# Designing a minibinder for MutT

A tryptophan on a strand is the landmark of this site on the DNA mismatch repair protein MutT from Streptosporangiaceae.

Target sequence: MLAVVPESIFRPTARILLVDDSERVMLYRGMGPTKNPEYAWFTPGGGVHPGESLPVAAARELREETGHDVSPDAFGPVVARSSGYWRAADDTLFRAEDSYFLLRVPALTVDVSGMEALERSLLDTFRWWTAAELDALDERVIPPGLAGLLRRLLAAGPPDEPVVLPWHRPEISP

Starting binder, 69 residues in four helices: REKFKNYKELFRYADEEFDFDFEFLLKVYENMTEEQKKEFEKFMKYVNEGGEITKEKFFDFFFYLRFLR

Here is the predicted structure of the unmutated complex.
């Protein structure tokens, strides 16, 4: 009897916890094309291209989304991961893995003009947040647990192993 | 017989049934790359062949497009 391996498409992303010298993390506020917008805040970052390493993807996405240009070597180790499944509208199953880097920057002027046009059309704004402000925020934040992670990184620096964060969508069994 | 003949018919349906904004959807569509439009056509084909369409599936389609690049 031949075993059937469940099909899923692996979708790695590289994400950046961009932290300024006031201990704030930068997030984008995304919105859907709805009459009554539902907002979510998320980090800079995006999909890893075929053959691209995580640090190279992080550098590329940071330049595109903020205008800030850094060497891939500037990112250090992955400090957090969040993994899960999600199902596209056509029933395609994705196995997602979001890898987070910590990057400390001085005061940075965010320039969103390099963002892809679709992404810009779904962008409301961006903002720098302290951990305390994130605790008070009643809108969705991706990744879940960001305030706690930020406090830990500020207090102790990168951990020996990436922090495992909850997945931001309901769990789906393959 | 196709449930939706073109993208505008689908967008009017989403406006009426799912709290989407027709004019905002048109703007998003015009900002799609050629690759993203091809993925949109696959979604329309799925729906026209009897696939389920819900607010969540339509919203998730835009999420999916963001990850194809």
């Amino acid at each position: 009897m031949l075993a059937v391996v469940p099909e899923s498409i692996f979708r790695p992303t590289a994400r950046i916890l961009l932290v300024d010298d006031s201990e704030r993390v930068m997030l984008y506020r995304g919105m859907g094309p709805t009459k009554n917008p539902e907002y979510a805040w998320f980090t800079p970052g995006g999909g890893v291209h075929p053959g691209e390493s995580l640090p190279v993807a992080a550098a590329r996405e940071l330049r595109e989304e903020t205008g800030h240009d850094v060497s891939p070597d500037a990112f250090g180790p992955v400090v957090a991961r969040s993994s899960g499944y999600w199902r596209a509208a056509d029933d395609t199953l994705f196995r997602a893995e979001d890898s987070y880097f910590l990057l400390r920057v001085p005061a940075l002027t965010v320039d969103v003009s390099g963002m892809e046009a679709l992404e810009r059309s779904l962008l409301d704004t961006f903002r720098w947040w302290t951990a305390a402000e994130l605790d008070a925020l009643d809108e969705r934040v991706i990744p879940p647990g960001l305030a706690g992670l930020l406090r830990r990184l500020l207090a102790a620096g990168p951990p020996d192993e990436p922090v495992v964060l909850p997945w931001h969508r309901p769990e789906i069994s393959p | 017989r196709e449930k939706f003949k073109n993208y505008k018919e689908l967008f009017r349906y989403a406006d009426e049934e799912f709290d989407f904004d027709f004019e905002f959807l048109l703007k998003v569509y015009e900002n799609m790359t050629e690759e993203q439009k091809k993925e949109f056509e696959k979604f329309m084909k799925y729906v026209n062949e009897g696939g389920e369409i819900t607010k969540e599936k339509f919203f998730d389609f835009f999420f999916y497009l963001r990850f194809l690049r």

All structures and binding effects here are computed, and none is measured. Substitutions always refer to the binder.

## R66L and F67Y

Problem: How does changing these helix 4 neighbors affect the starting design?

Solution: Predicted affinity is higher, and both substitutions are kept. R66 only grazes target F42, E119 and L122, whereas leucine packs against them and L123, plausibly suiting this largely nonpolar patch. F67 contacts target R11 and W86. Y67 instead lies against target R15, F42, I142 and H168, and can use its hydroxyl to hydrogen-bond with target D98.

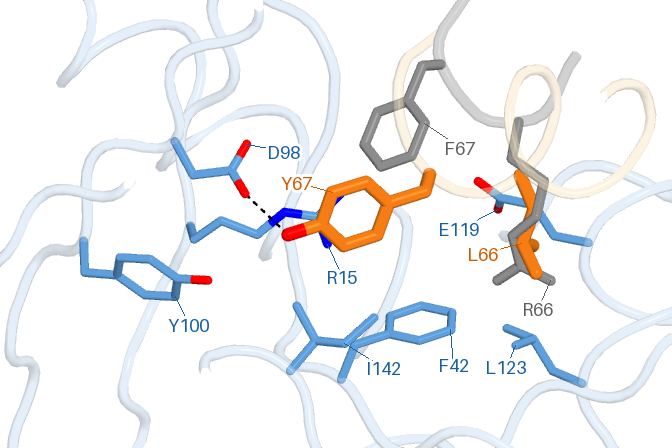
R66L and F67Y near target R15, F42, D98 and L123, with old side chains gray, new ones orange and target residues blue. Each close-up shows one of several predicted models, with close polar atoms joined by dashes; only those that persist from model to model count as bonds in the text.

## F59D, L68M and R69Q

Problem: What follows from altering helix 4 and the terminal loop?

Solution: The modelled interface improves, making this candidate the best design so far. Like leucine, M68 packs against target W86, but the flexible methionine also reaches target R11 and T13. Residues 68 and 69 now form backbone hydrogen bonds with target G47, while D59 gives up phenylalanine's contact with target G32. A better-seated tail may explain the gain.

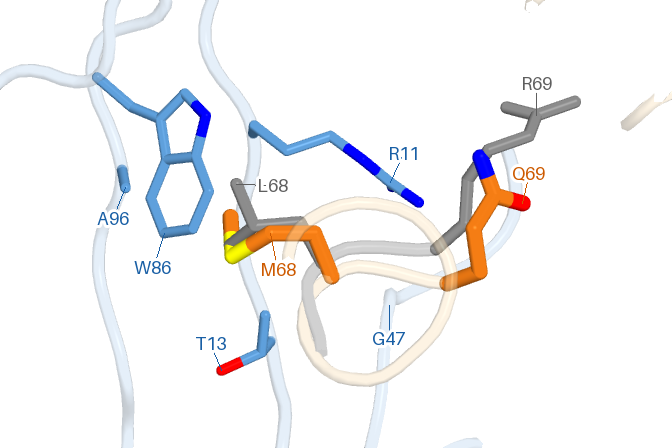
L68M and R69Q beside target R11, T13, G47 and W86.

## R12K, D60N and L65I

Problem: Do conservative substitutions in helices 1 and 4 matter?

Solution: Predicted affinity is about the same, and none is kept. Neither residue at 12 makes steady target contact. N60 trades a salt bridge to target R169 for hydrogen bonds to R169 and the R87 backbone, perhaps an even exchange. I65, like leucine, meets target L118.

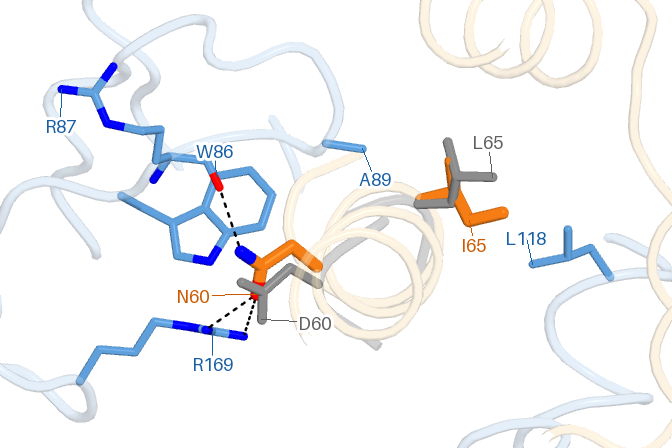
D60N and L65I near target W86, R87, L118 and R169.

## R12K, F24M and Q69R

Problem: What if methionine enters helix 2, with substitutions toward either end?

Solution: This candidate is less likely to bind, by the model. F24 spans target M31, P33 and L122, but methionine reaches only P33, so the missing ring is a likely cause. R69 keeps its backbone bond to target G47, although binder M68 loses its own.

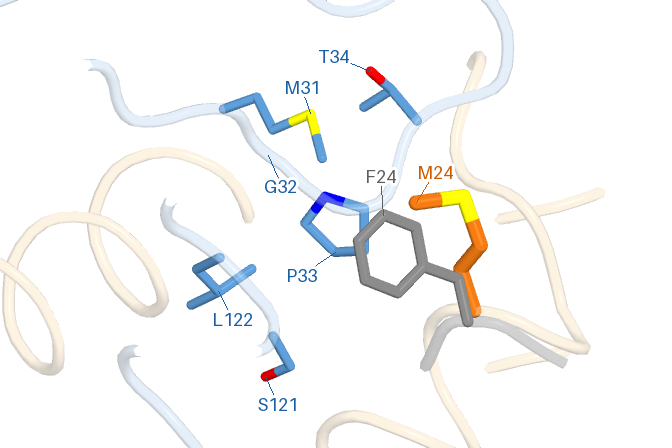
F24M beside target M31, P33 and L122.

## F61Y and F62Y

Problem: How do added hydroxyls on helix 4 fare?

Solution: They bring a predicted loss. The rings still meet target A89 and P33, respectively, but neither hydroxyl gains a hydrogen bond to the target. Binder F24 and L25 lose contact with target M31 and P33, suggesting disturbed packing nearby.

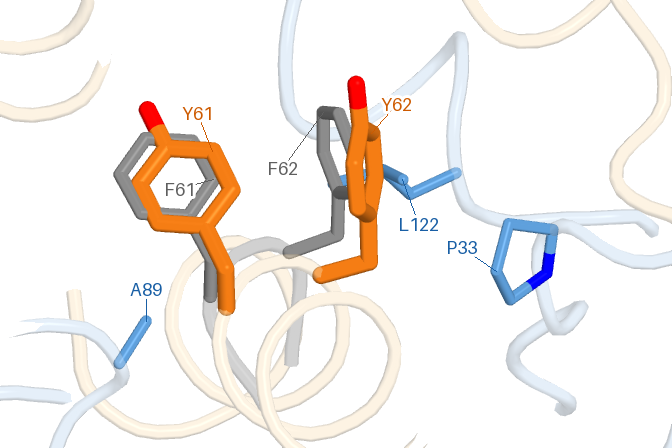
F61Y and F62Y near target A89, P33 and L122.

## F20Y and K57A

Problem: What happens with tyrosine in the first loop and alanine in helix 4?

Solution: The modelled interface is about as good, and the best design so far stays. Y20 preserves ring packing on target P33 and T34. Alanine gives up lysine's salt bridge to target D91 and hydrogen bond to target A89, so these appear dispensable here.

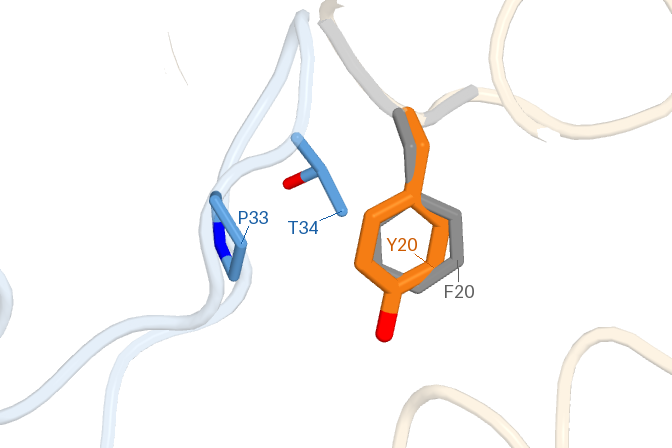
F20Y beside target P33 and T34.

## D19T, L25R and F63L

Problem: What comes of changing the first loop and helices 2 and 4 together?

Solution: Predicted affinity is much lower. T19 loses aspartate's backbone pairing with target K35, and binder D21 loses its pairing with target P33. R25 swaps nonpolar packing on P33 for a hydrogen bond to target M31. L63 keeps target W86 but exchanges I142 for M31. A looser hold on the P33 loop may contribute.

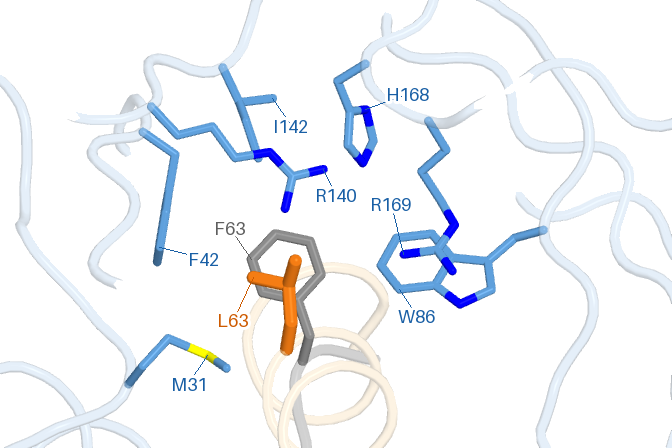
F63L near target M31, W86 and I142.

## F43Y, Y64M and Y67R

Problem: How does swapping these aromatics in helices 3 and 4 turn out?

Solution: The modelled interface deteriorates. Y43 still meets target A89. M64 keeps packing against target W86 but lacks tyrosine's hydrogen bond to target R11. R67 forms a salt bridge with target D98, yet loses target I142 and puts positive charge beside target R15, where repulsion may offset the attraction.

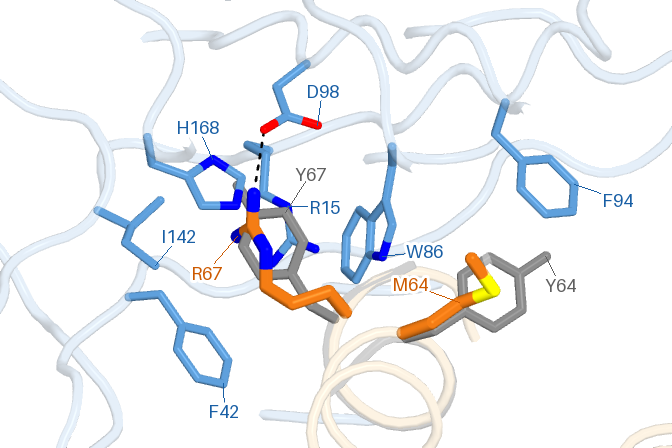
Y64M and Y67R near target R15, W86, D98 and I142.

## F62Y and Y64D

Problem: What is the effect of a hydroxyl and an acid on helix 4?

Solution: The result is a predicted loss. Y62 now hydrogen-bonds to the target M31 backbone, and D64 replaces a hydrogen bond to target R11 with a salt bridge. However, binder L25 and V28 lose contact with target P33 and L118. Aspartate probably also covers target W86 less well than a ring does.

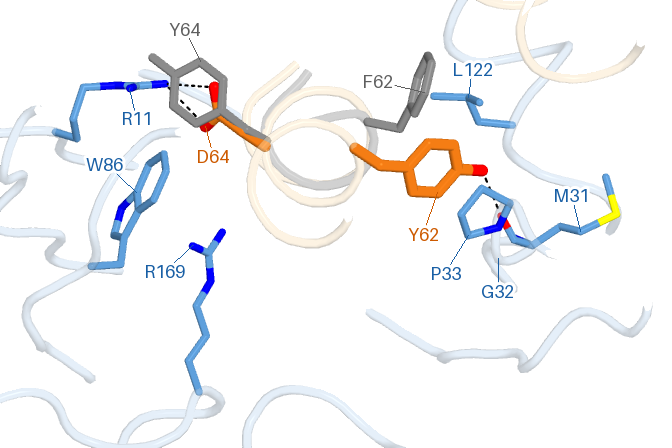
F62Y and Y64D near target R11, M31, P33 and W86.

## D15E and K57E

Problem: How do glutamates in helices 1 and 4 fare?

Solution: The candidate is far less likely to bind, by the model. The longer E15 loses aspartate's salt bridge and backbone hydrogen bond to target K35. E57 loses steady contact with target A89 and D91. Since alanine is tolerated at 57, repulsion from D91 or the change at 15 seems likelier to matter than the missing lysine.

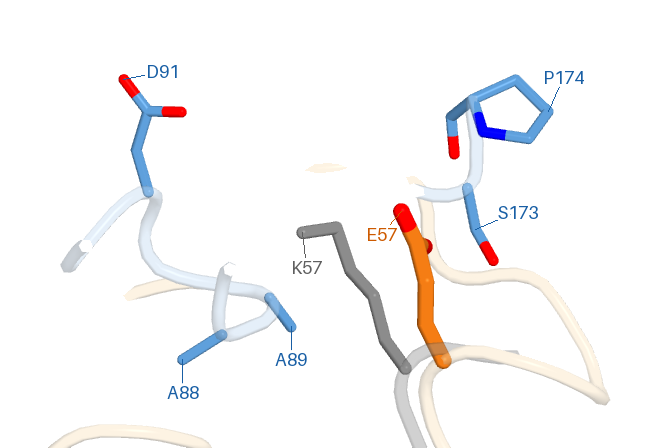
K57E near target A89 and D91.

## F20K, Y46R and Y67F

Problem: What if the first loop and helix 3 gain positive charge while helix 4 loses a hydroxyl?

Solution: The predicted loss is large, with no reliable pose from which to read new contacts. The substitutions remove the rings that rest on target P33 and T34 (F20) and target D90 and D91 (Y46), plus the hydroxyl suited to target D98. Any could contribute.

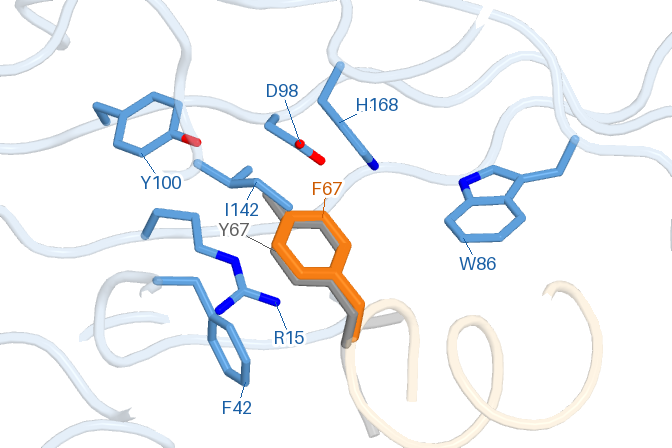
Y67F near target R15, F42 and D98.

## V28F, L66T and M68D

Problem: What follows from more bulk in helix 2 and more polarity in helix 4?

Solution: The modelled interface deteriorates sharply, and the binder's placement becomes uncertain. Phenylalanine might crowd target L118 and L122, where valine fits. Threonine and aspartate are shorter and more polar than the residues that cover target F42 and W86, so lost packing is also plausible.

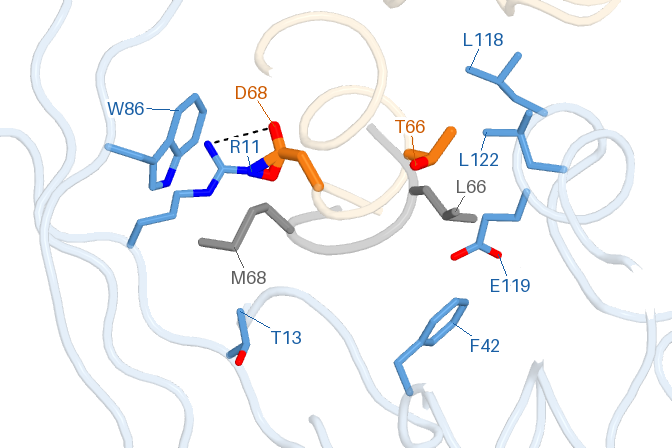
L66T and M68D near target R11, F42, W86 and L122.

## F20E, F24V and K57H

Problem: How do these substitutions in the first loop and helices 2 and 4 play out?

Solution: Predicted affinity falls steeply. E20 hydrogen-bonds to target T34 but leaves P33. V24 retains only target P33, losing M31 and L122 just as methionine does. H57 keeps target A89 without the D91 salt bridge. Removing the rings around the proline is the likeliest explanation.

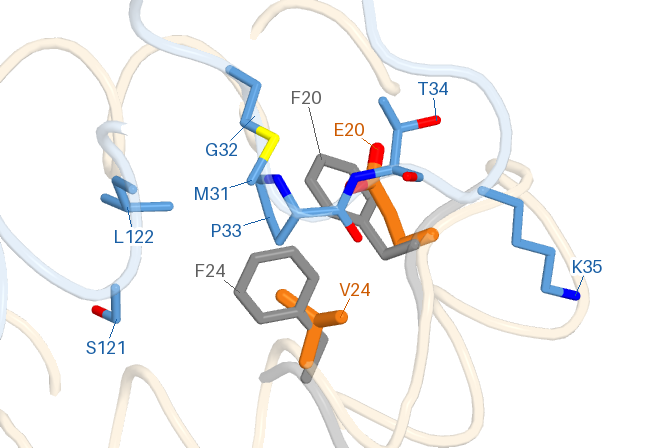
F20E and F24V beside target M31, P33, T34 and L122.

## M68V and Q69E

Problem: What does a branched residue followed by an acid do at the binder's tail?

Solution: Predicted affinity hardly changes, and neither is kept. V68 retains target W86 and the backbone bond to G47 but loses R11 and T13. E69 gives up its bond to G47 and approaches the like-charged target E116. The contacts do not explain why this costs so little.

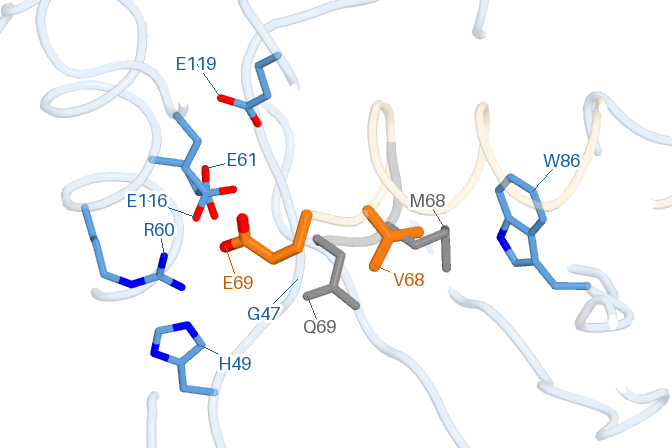
M68V and Q69E near target G47, W86 and E116.

## D15G, D21N and L66F

Problem: What results from glycine in helix 1, an amide in the first loop and a ring in helix 4?

Solution: A large predicted loss follows, and no dependable pose emerges. Glycine cannot form the salt bridge to target K35 and may destabilize the helix. Phenylalanine may overfill leucine's space by target F42 and L122. Asparagine could in principle keep the backbone bond to target P33, but the effects cannot be separated.

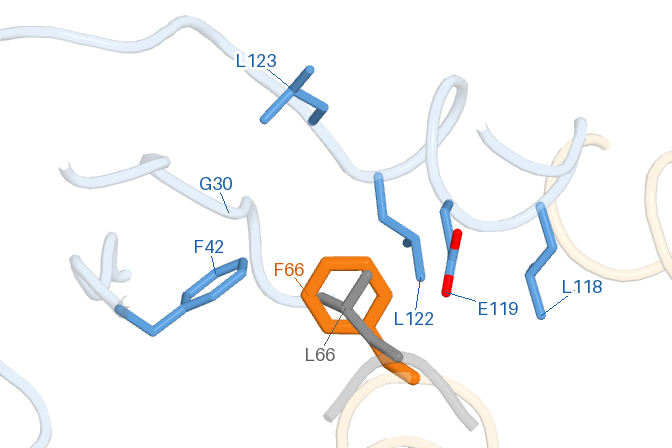
L66F near target F42, L122 and L123.

## The best design

The best design overall carries F59D, R66L, F67Y, L68M and R69Q. Its modelled interface is confident, and its predicted affinity is much higher than the starting design's.

Final sequence: REKFKNYKELFRYADEEFDFDFEFLLKVYENMTEEQKKEFEKFMKYVNEGGEITKEKFDDFFFYLLYMQ

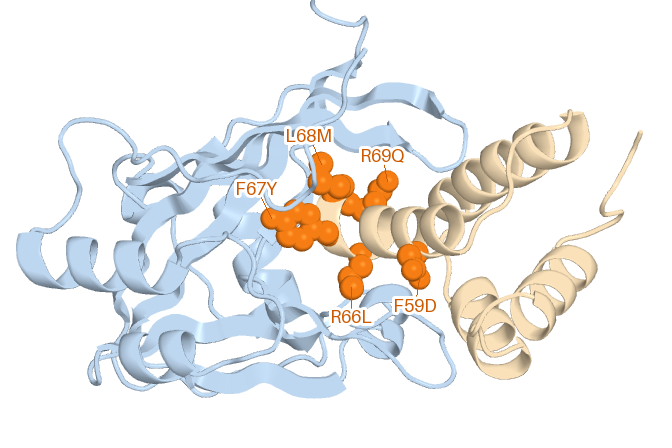
The final complex, with the target pale blue, the binder pale orange and side chains that differ from the start as orange spheres.

## What this target wants

Because substitutions come in groups, each position's role is an inference. In helix 4, the predictions favor leucine at 66 against target F42 and L122, tyrosine at 67 reaching target D98, and tyrosine at 64 between target R11 and W86. Position 68 suits a nonpolar residue such as methionine or valine against W86, with its backbone bonded to target G47.

Around target P33, they favor an aromatic ring at binder position 20, phenylalanine at 24 and 62, and leucine at 25. Aspartate at 15 pairs with target K35, while the backbones of 19 and 21 hold the same loop. Positions 12, 60 and 65 appear to tolerate conservative changes.

The predictions disfavor trading interface rings for smaller or charged side chains, adding bulk at 28 or 66, and placing like charges beside target R15 or D91.